The binder, an antibody Fv, covers a mostly helical surface of a winged helix-turn-helix domain-containing protein from Streptomyces. One helix supplies most of this patch, mixing polar, acidic and nonpolar side chains.

Target sequence: MQETVRRPGRPRDPRVIARDETIYQLIADGRRTRSELAACTGLDRTAVQLSCQRLHRAGRIRQCLVNGSVSWSVADGTPCP

Starting design: VH: DVQLQESGPGLVKPSQSLSLTCTVTGYSINIGATLNWIRQFPGNKLEWMGYISALGVTIYNPSLKSRISITRDTSKNQFFLQLNSVTTEDTATYYCAIREFFSYYWGQGTLVTVSA VL: DIVLTQSPTIMSVSPGEKVTLTCSASSSVSSNSFYWYQQKPGSSPKVWIYSASNLASGVPARFSGSGSGTSYSLTISSMEAEDAASYFCLQVSKLPYTFGGGTKLELK

The two are predicted to dock like this:
Amino acid sequence: MQETVRRPGRPRDPRVIARDETIYQLIADGRRTRSELAACTGLDRTAVQLSCQRLHRAGRIRQCLVNGSVSWSVADGTPCP
Amino acid sequence: DVQLQESGPGLVKPSQSLSLTCTVTGYSINIGATLNWIRQFPGNKLEWMGYISALGVTIYNPSLKSRISITRDTSKNQFFLQLNSVTTEDTATYYCAIREFFSYYWGQGTLVTVSA
Amino acid sequence: DIVLTQSPTIMSVSPGEKVTLTCSASSSVSSNSFYWYQQKPGSSPKVWIYSASNLASGVPARFSGSGSGTSYSLTISSMEAEDAASYFCLQVSKLPYTFGGGTKLELK
Repeated sequence: MQETVRRPGRPRDPRVIARDETIYQLIADGRRTRSELAACTGLDRTAVQLSCQRLHRAGRIRQCLVNGSVSWSVADGTPCP
Repeated sequence: DVQLQESGPGLVKPSQSLSLTCTVTGYSINIGATLNWIRQFPGNKLEWMGYISALGVTIYNPSLKSRISITRDTSKNQFFLQLNSVTTEDTATYYCAIREFFSYYWGQGTLVTVSA
Repeated sequence: DIVLTQSPTIMSVSPGEKVTLTCSASSSVSSNSFYWYQQKPGSSPKVWIYSASNLASGVPARFSGSGSGTSYSLTISSMEAEDAASYFCLQVSKLPYTFGGGTKLELK
């Protein structure tokens, strides 16, 4: 098994980690908007936005515009769809 | 050291429910990974059945969605598979797996035979 | 569903020969979401190559992976006896996640 490199930082609340990793996986699986993510998780839109911002700051997801609306994608070096 | 162990009945009768437990040591299931069930049929074909996330969000293979339930108990560091209304076509080796980024940790598998 | 087709189903190879296993996808798969697994009888599948081209820990350097979109391959530069196993491709690019049917690699 090969570990992925994670950015070091202060210890995080396990509940925040679980939320952020769940949102990352849903984005990787094709859920791309704040509304889709909120619907899947039951989280309010603010909590979803905060998770997306943390993931984006960590370089794990990127913001794309689709028909003028924000859409999230995994940051894998390819152009926005 | 991350270890996963499947447990449950090895023989189930048709129309009953198949229930399996995955016991995890060396990794906390409530942190960030997805908790998956995969099965391998006689003839070696593999099928991803579904996952439960660390937040408790479930995603199932549509081929199983009306019959499958994945749950977890974070206090015991376990997650579970229930497959309802089984037939002999559900005979397979069942694996639990934890996925974190590109890393996968698999159990050793448990054979479940569905037979009258 | 994305169907992954592996051919041939069985491949017999002499020691020292180059091996190329292929996996074709029915629609495009992100290379970052493409895996190869190795499985020997009596054992669970093991991740062998992740993100199409990265060797998992402990995998001999004679293995390599390549491809993108709908066409992926696993290459062994020189077949060794320990390489005899079944090899499966996996995509996690689109739900539901799907495996190829596998290629059984045998030593001739």

Binder residues carry the prefix VH or VL, and unprefixed residues belong to the target. Numbering is sequential along each chain and follows no antibody scheme. All structures and changes in binding described here are computed predictions, not laboratory measurements.

At the start, CDR-H2 lies along the helix, with VH S53 hydrogen-bonded to T22 and VH L55 resting against R19, T22, T41 and L43. VH Y51 and VL Y97 engage Q25 and D29. Each trial makes replacements in the baseline, the best design so far, and is compared with it.

## Trial 1

With VH S53->H, VH F101->L and VL Y50->A, the design comes out far behind in the prediction. In the baseline, VH S53 hydrogen-bonds to T22 and VH F101 lies against R60, while VL Y50 has no lasting contact. The variant cannot be placed reliably on the target. An imidazole ring may be unable to reproduce the bond made by the short serine.

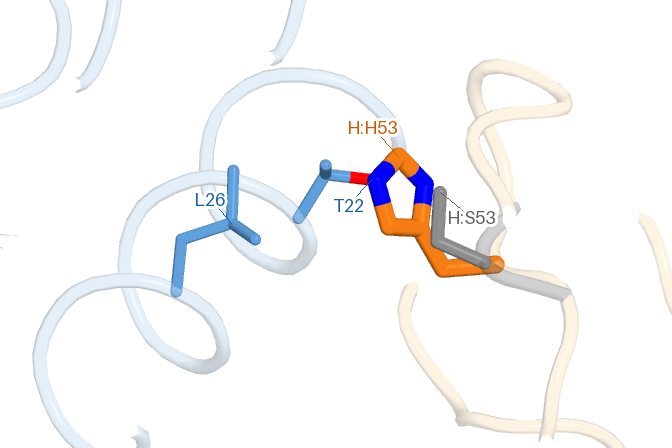
VH S53->H overlaid on the baseline pose near T22 and L26, with the old side chain gray, the new one orange and target residues blue. Dashes in these pictures mark polar contacts in a single prediction; the text counts only contacts that most of the models share.

## Trial 2

VH I31->L, VL Y50->F and VL L95->P make the design more likely to bind, by the model. VH I31 brushes I17, A18 and E21, whereas leucine brushes only I17. In CDR-L3, VL P95 rests on D29 as leucine does, and neither ring at VL framework position 50 holds a contact. The contacts do not explain the gain, although proline may stiffen its loop. All three replacements enter the baseline.

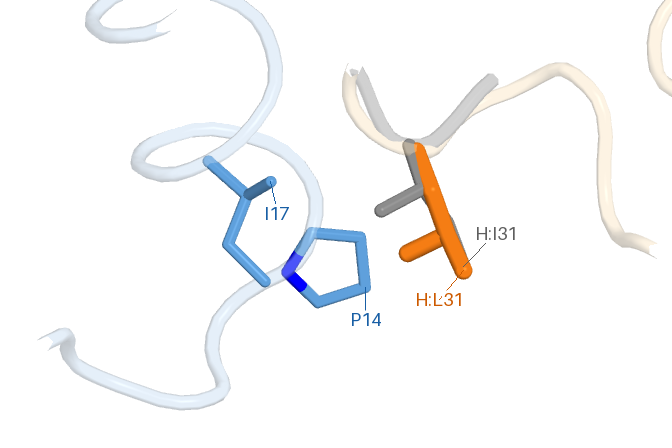
VH I31->L beside P14 and I17.

## Trial 3

The combination of VH S53->A, VH V57->A and VL F50->L falls far behind in the prediction. Alanine lacks the hydroxyl that VH S53 offers T22, and has less nonpolar surface than VH V57 lays against T22 and T41. No dependable pose results, plausibly because trimming both side chains loosens the fit of CDR-H2.

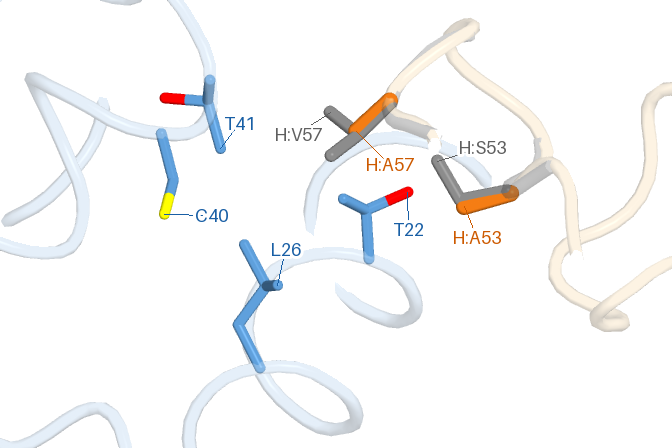
VH V57->A and VH S53->A on the baseline pose, with T22, L26, C40 and T41.

## Trial 4

By the model, a variant carrying VH G32->Y, VL F50->Y and VL A56->Y is much less likely to bind. VH G32 in CDR-H1 grazes I17 and E21, and neither VL position makes a consistent contact. The variant's position is uncertain, but a large ring in place of glycine could crowd the helix or distort the loop.

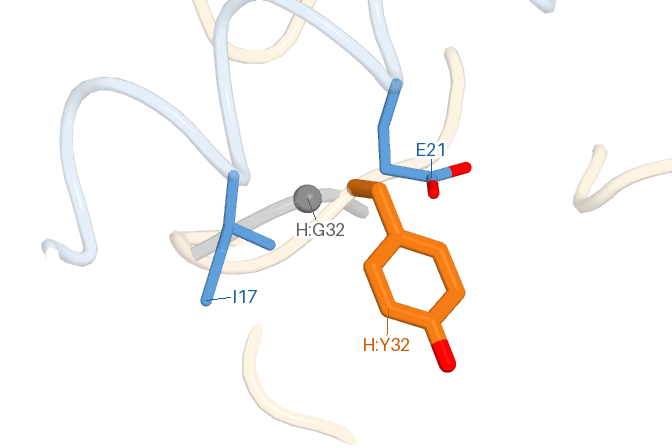
VH G32->Y next to I17 and E21.

## Trial 5

VH N30->D, VH F102->Y and VL N32->Y together put the design far behind in the prediction. The original residues are peripheral: VH N30 skims P14 and A18, VL N32 skims D76, and VH F102 has no stable contact. With no reliable pose for the variant, these faint contacts leave the loss unexplained.

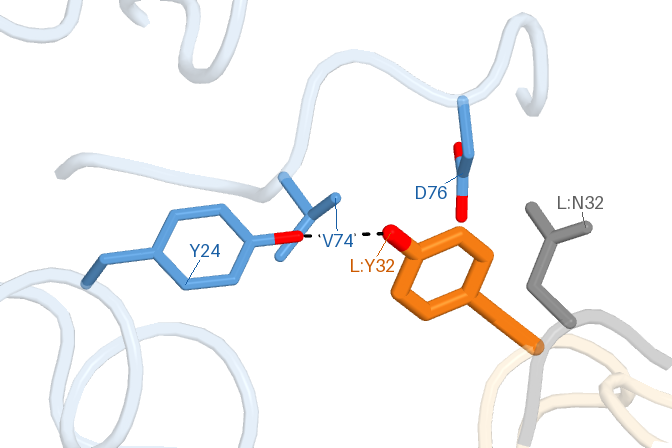
VL N32->Y with Y24, V74 and D76.

## Trial 6

After VH F102->L, VL F50->Y and VL S93->L, the model rates binding as much less likely. Of these positions, only VL S93 reaches the target in the baseline, lightly touching A28 and D29. The variant finds no convincing placement. Leucine might disturb CDR-L3 near the acidic D29, though the contacts establish no cause.

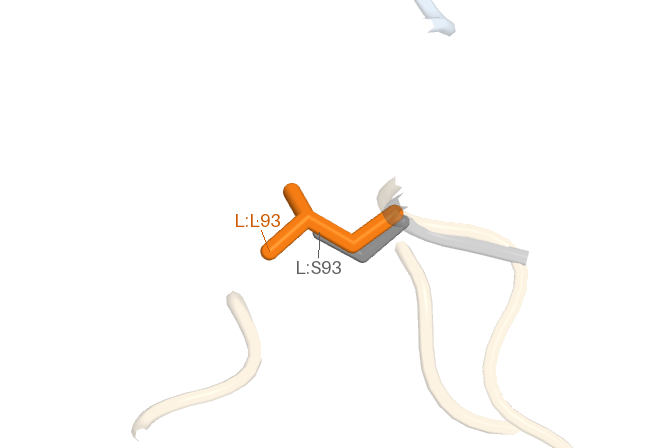
VL S93->L on the baseline pose, with no target residue near enough to be drawn.

## Trial 7

The prediction places VH S53->K, VH R99->Q and VL S57->G far behind the baseline. A long, charged lysine replaces the serine bonded to T22, and glutamine replaces an arginine that just reaches Q25; VL S57 has no regular partner. The new pose is unresolved. Loss of the serine hydroxyl is again a plausible contributor.

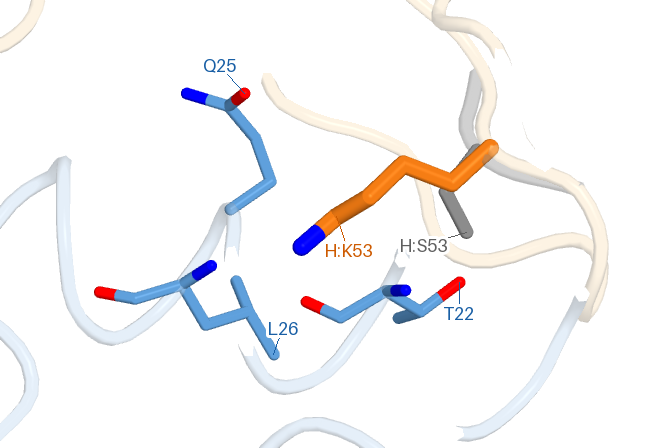
VH S53->K superimposed on the baseline pose, near T22, Q25 and L26.

## Trial 8

VH Y51->H, VH R99->H and VH Y104->M leave the design much less likely to bind, according to the model. VH Y51 has the clearest role of the three, lying against Q25 and hydrogen-bonding to D29. No trustworthy pose emerges. Histidine can also form hydrogen bonds, but may be too short to reach the carboxylate.

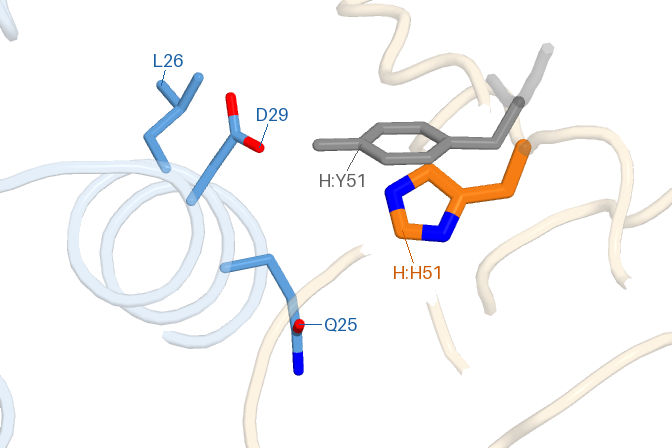
VH Y51->H with Q25, L26 and D29.

## Trial 9

This trial combines VH L55->V, VH F102->P and VL S57->Y, and comes out far behind in the prediction. VH L55 nestles among R19, T22, T41 and L43, with a backbone hydrogen bond to T22. The variant has no well-defined pose. Valine, shorter and branched near the backbone, may fill this site poorly, and proline could separately reshape CDR-H3.

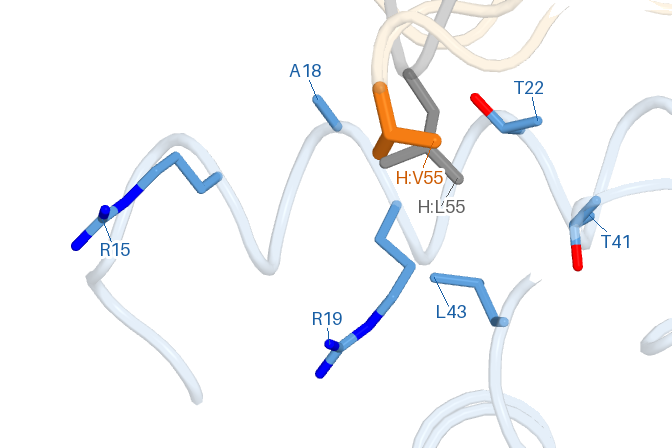
VH L55->V among A18, R19, T22, T41 and L43.

## Trial 10

With VH I59->K, VH F102->Q and VH S103->Y, binding becomes much less likely in the model. VH I59 makes a hydrophobic contact with L26, while the two CDR-H3 residues lack steady partners. The variant's placement is unclear, but a charged lysine probably suits a leucine neighbour less well than isoleucine does.

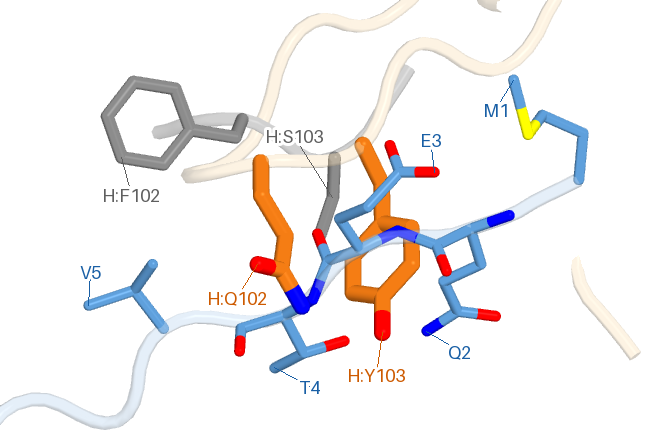
VH F102->Q and VH S103->Y on the baseline pose, beside target residues M1 to V5.

## Trial 11

The variant with VH L31->I, VH A54->P and VH F101->N comes out ahead in the prediction. The restored VH I31 brushes I17 and E21, and VH P54 keeps alanine's contact with A18. VH F101 lies against E21 and R60 in the baseline, but asparagine holds neither contact. The binder also shifts on the target, and VH F102 now meets M1.

Proline may steady CDR-H2, or removing the aromatic ring may let the binder settle differently; the trial cannot separate these effects. All three replacements are carried forward.

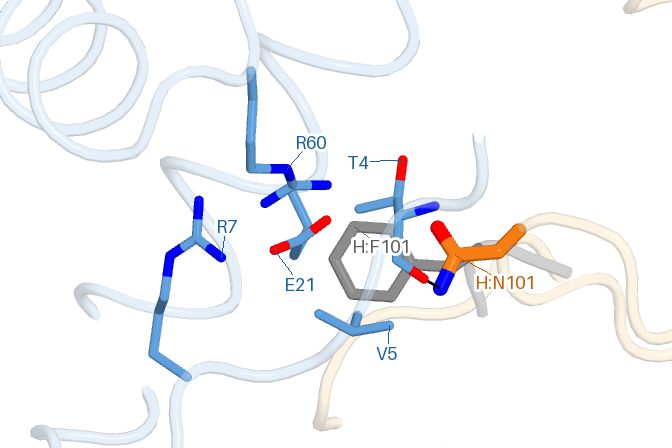
VH F101->N with T4, V5, R7, E21 and R60.

## Trial 12

By the model, VH S53->L, VH F102->W and VL F50->Y make binding less likely than in the new baseline. VH L53 spreads across T22, Q25 and L26 but forfeits the hydrogen bond to T22. Meanwhile VH Y51 loses its packing against Q25, and VH I59 its packing against L26, suggesting that leucine displaces its neighbours. The other two replaced positions lose touch with M1.

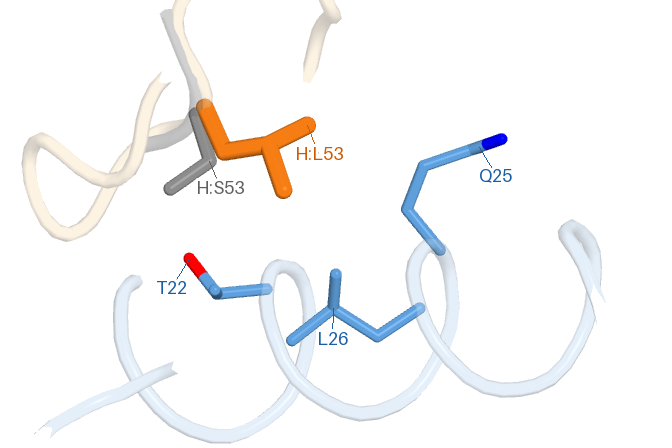
VH S53->L beside T22, Q25 and L26.

## Trial 13

VH Y51->V, VH L55->F and VL V92->E send the design far behind in the prediction. No reliable pose is found, and each replacement offers a possible reason. Valine cannot make tyrosine's hydrogen bond to D29, a rigid phenyl ring may not fit leucine's place among R19, T22 and L43, and glutamate adds negative charge where VL V92 grazes the acidic D29.

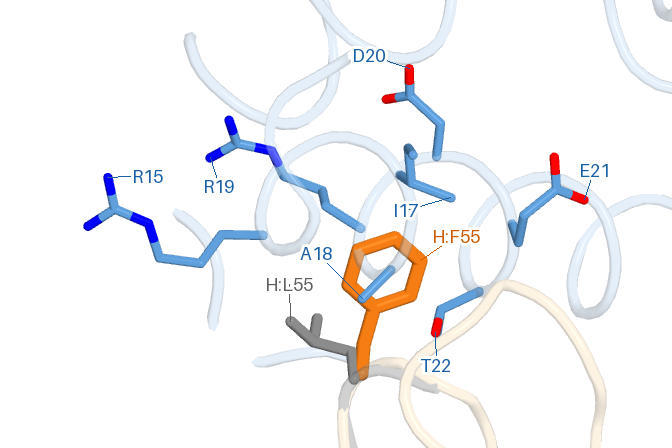
VH L55->F overlaid on the baseline pose, with R15 and the stretch from I17 to T22.

## Trial 14

A design bearing VH N30->V, VH L55->M and VH F102->R comes out about level in the prediction. Methionine retains leucine's contacts and the backbone bond to T22, and adds A18 and T41, perhaps because its flexible nonpolar chain adapts to the site. VH P54 gains contact with E21 and T22. However, VH R102 loses M1, and VH position 30 has no steady contact either way. Gains and losses may cancel, and the baseline is unchanged.

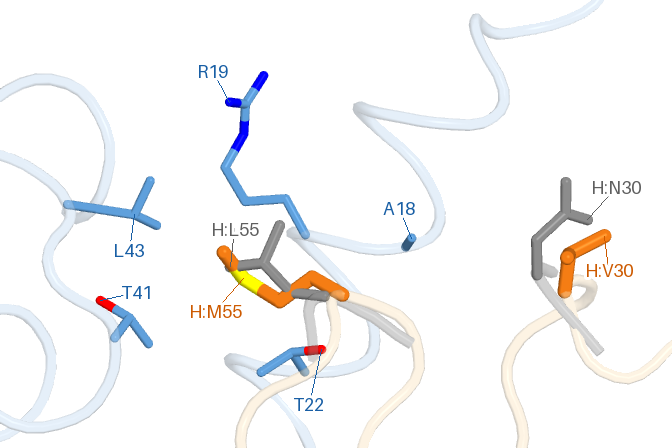
VH L55->M and VH N30->V, with A18, R19, T22, T41 and L43.

## Trial 15

The model finds the design much less likely to bind after VH Y51->F, VL S93->R and VL Y97->R. In a shifted pose, VH F51 still rests on Q25 and VL R97 hydrogen-bonds to it, but neither bonds to D29. VL R93 gains a salt bridge to D76 and a hydrogen bond to T78, while approaching the similarly charged R32. These new bonds apparently fail to offset that repulsion and the loss of the tyrosine bonds to D29.

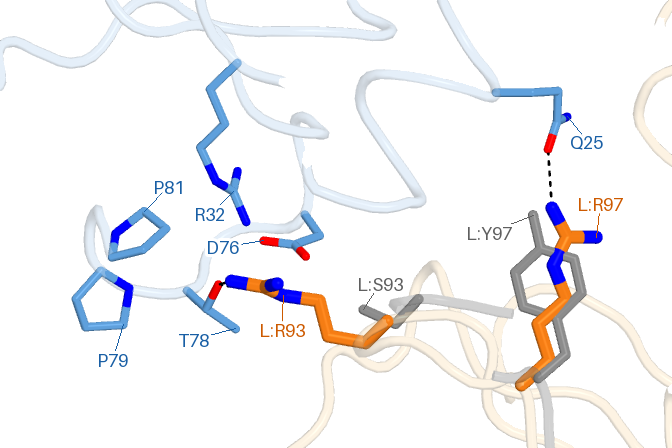
VL S93->R and VL Y97->R near Q25, R32, D76 and T78, with the baseline binder laid onto the new pose.

## Trial 16

Together, VH Y51->A, VH L55->I and VL F50->Y come out far behind in the prediction. Alanine removes the ring and hydroxyl that engage Q25 and D29. Isoleucine branches closer to the backbone than leucine and may fit less well against R19, T22 and L43, while VL F50 only brushes M1. These remain inferences, as the variant has no dependable pose.

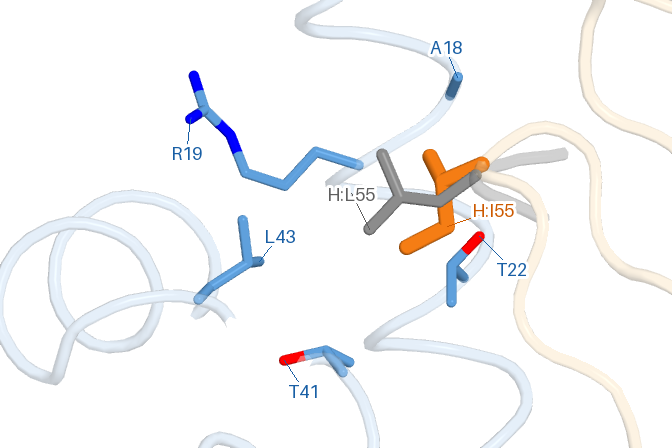
VH L55->I on the baseline pose, among A18, R19, T22, T41 and L43.

## The resulting design and what the target favors

The best design is that of trial 11. It differs from the start by VH A54->P, VH F101->N, VL Y50->F and VL L95->P, and is more likely to bind, by the model, with an interface predicted at moderate confidence.

Final design: VH: DVQLQESGPGLVKPSQSLSLTCTVTGYSINIGATLNWIRQFPGNKLEWMGYISPLGVTIYNPSLKSRISITRDTSKNQFFLQLNSVTTEDTATYYCAIRENFSYYWGQGTLVTVSA VL: DIVLTQSPTIMSVSPGEKVTLTCSASSSVSSNSFYWYQQKPGSSPKVWIFSASNLASGVPARFSGSGSGTSYSLTISSMEAEDAASYFCLQVSKPPYTFGGGTKLELK

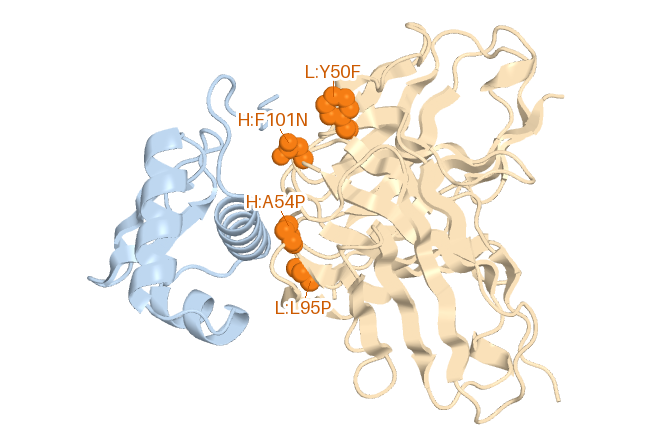
The final complex, with the target pale blue, the binder pale orange and side chains that differ from the start shown as orange spheres.

Because replacements always come in groups, preferences at single positions are inferred. The predictions favor tyrosines at VH 51 and VL 97, which engage Q25 and hydrogen-bond to D29, with VH T34 also resting on Q25. They favor a small hydroxyl-bearing serine at VH 53 to bond with T22. Around these polar contacts they favor nonpolar side chains: leucine or possibly methionine at VH 55 against R19, T22 and L43, valine at VH 57 against T22 and T41, and isoleucine at VH 59 against L26. Prolines at VH 54 and VL 95 preserve contact with A18 and D29, and each accompanies a predicted gain, while an aromatic ring at VH 101 appears dispensable.

The predictions disfavor combinations that replace VH Y51 or VH S53, put a beta-branched or aromatic residue at VH 55, add bulk at VH 32, or introduce charge beside L26 or in CDR-L3. Extra contacts do not appear to help when they cost the hydrogen bonds to T22 or D29.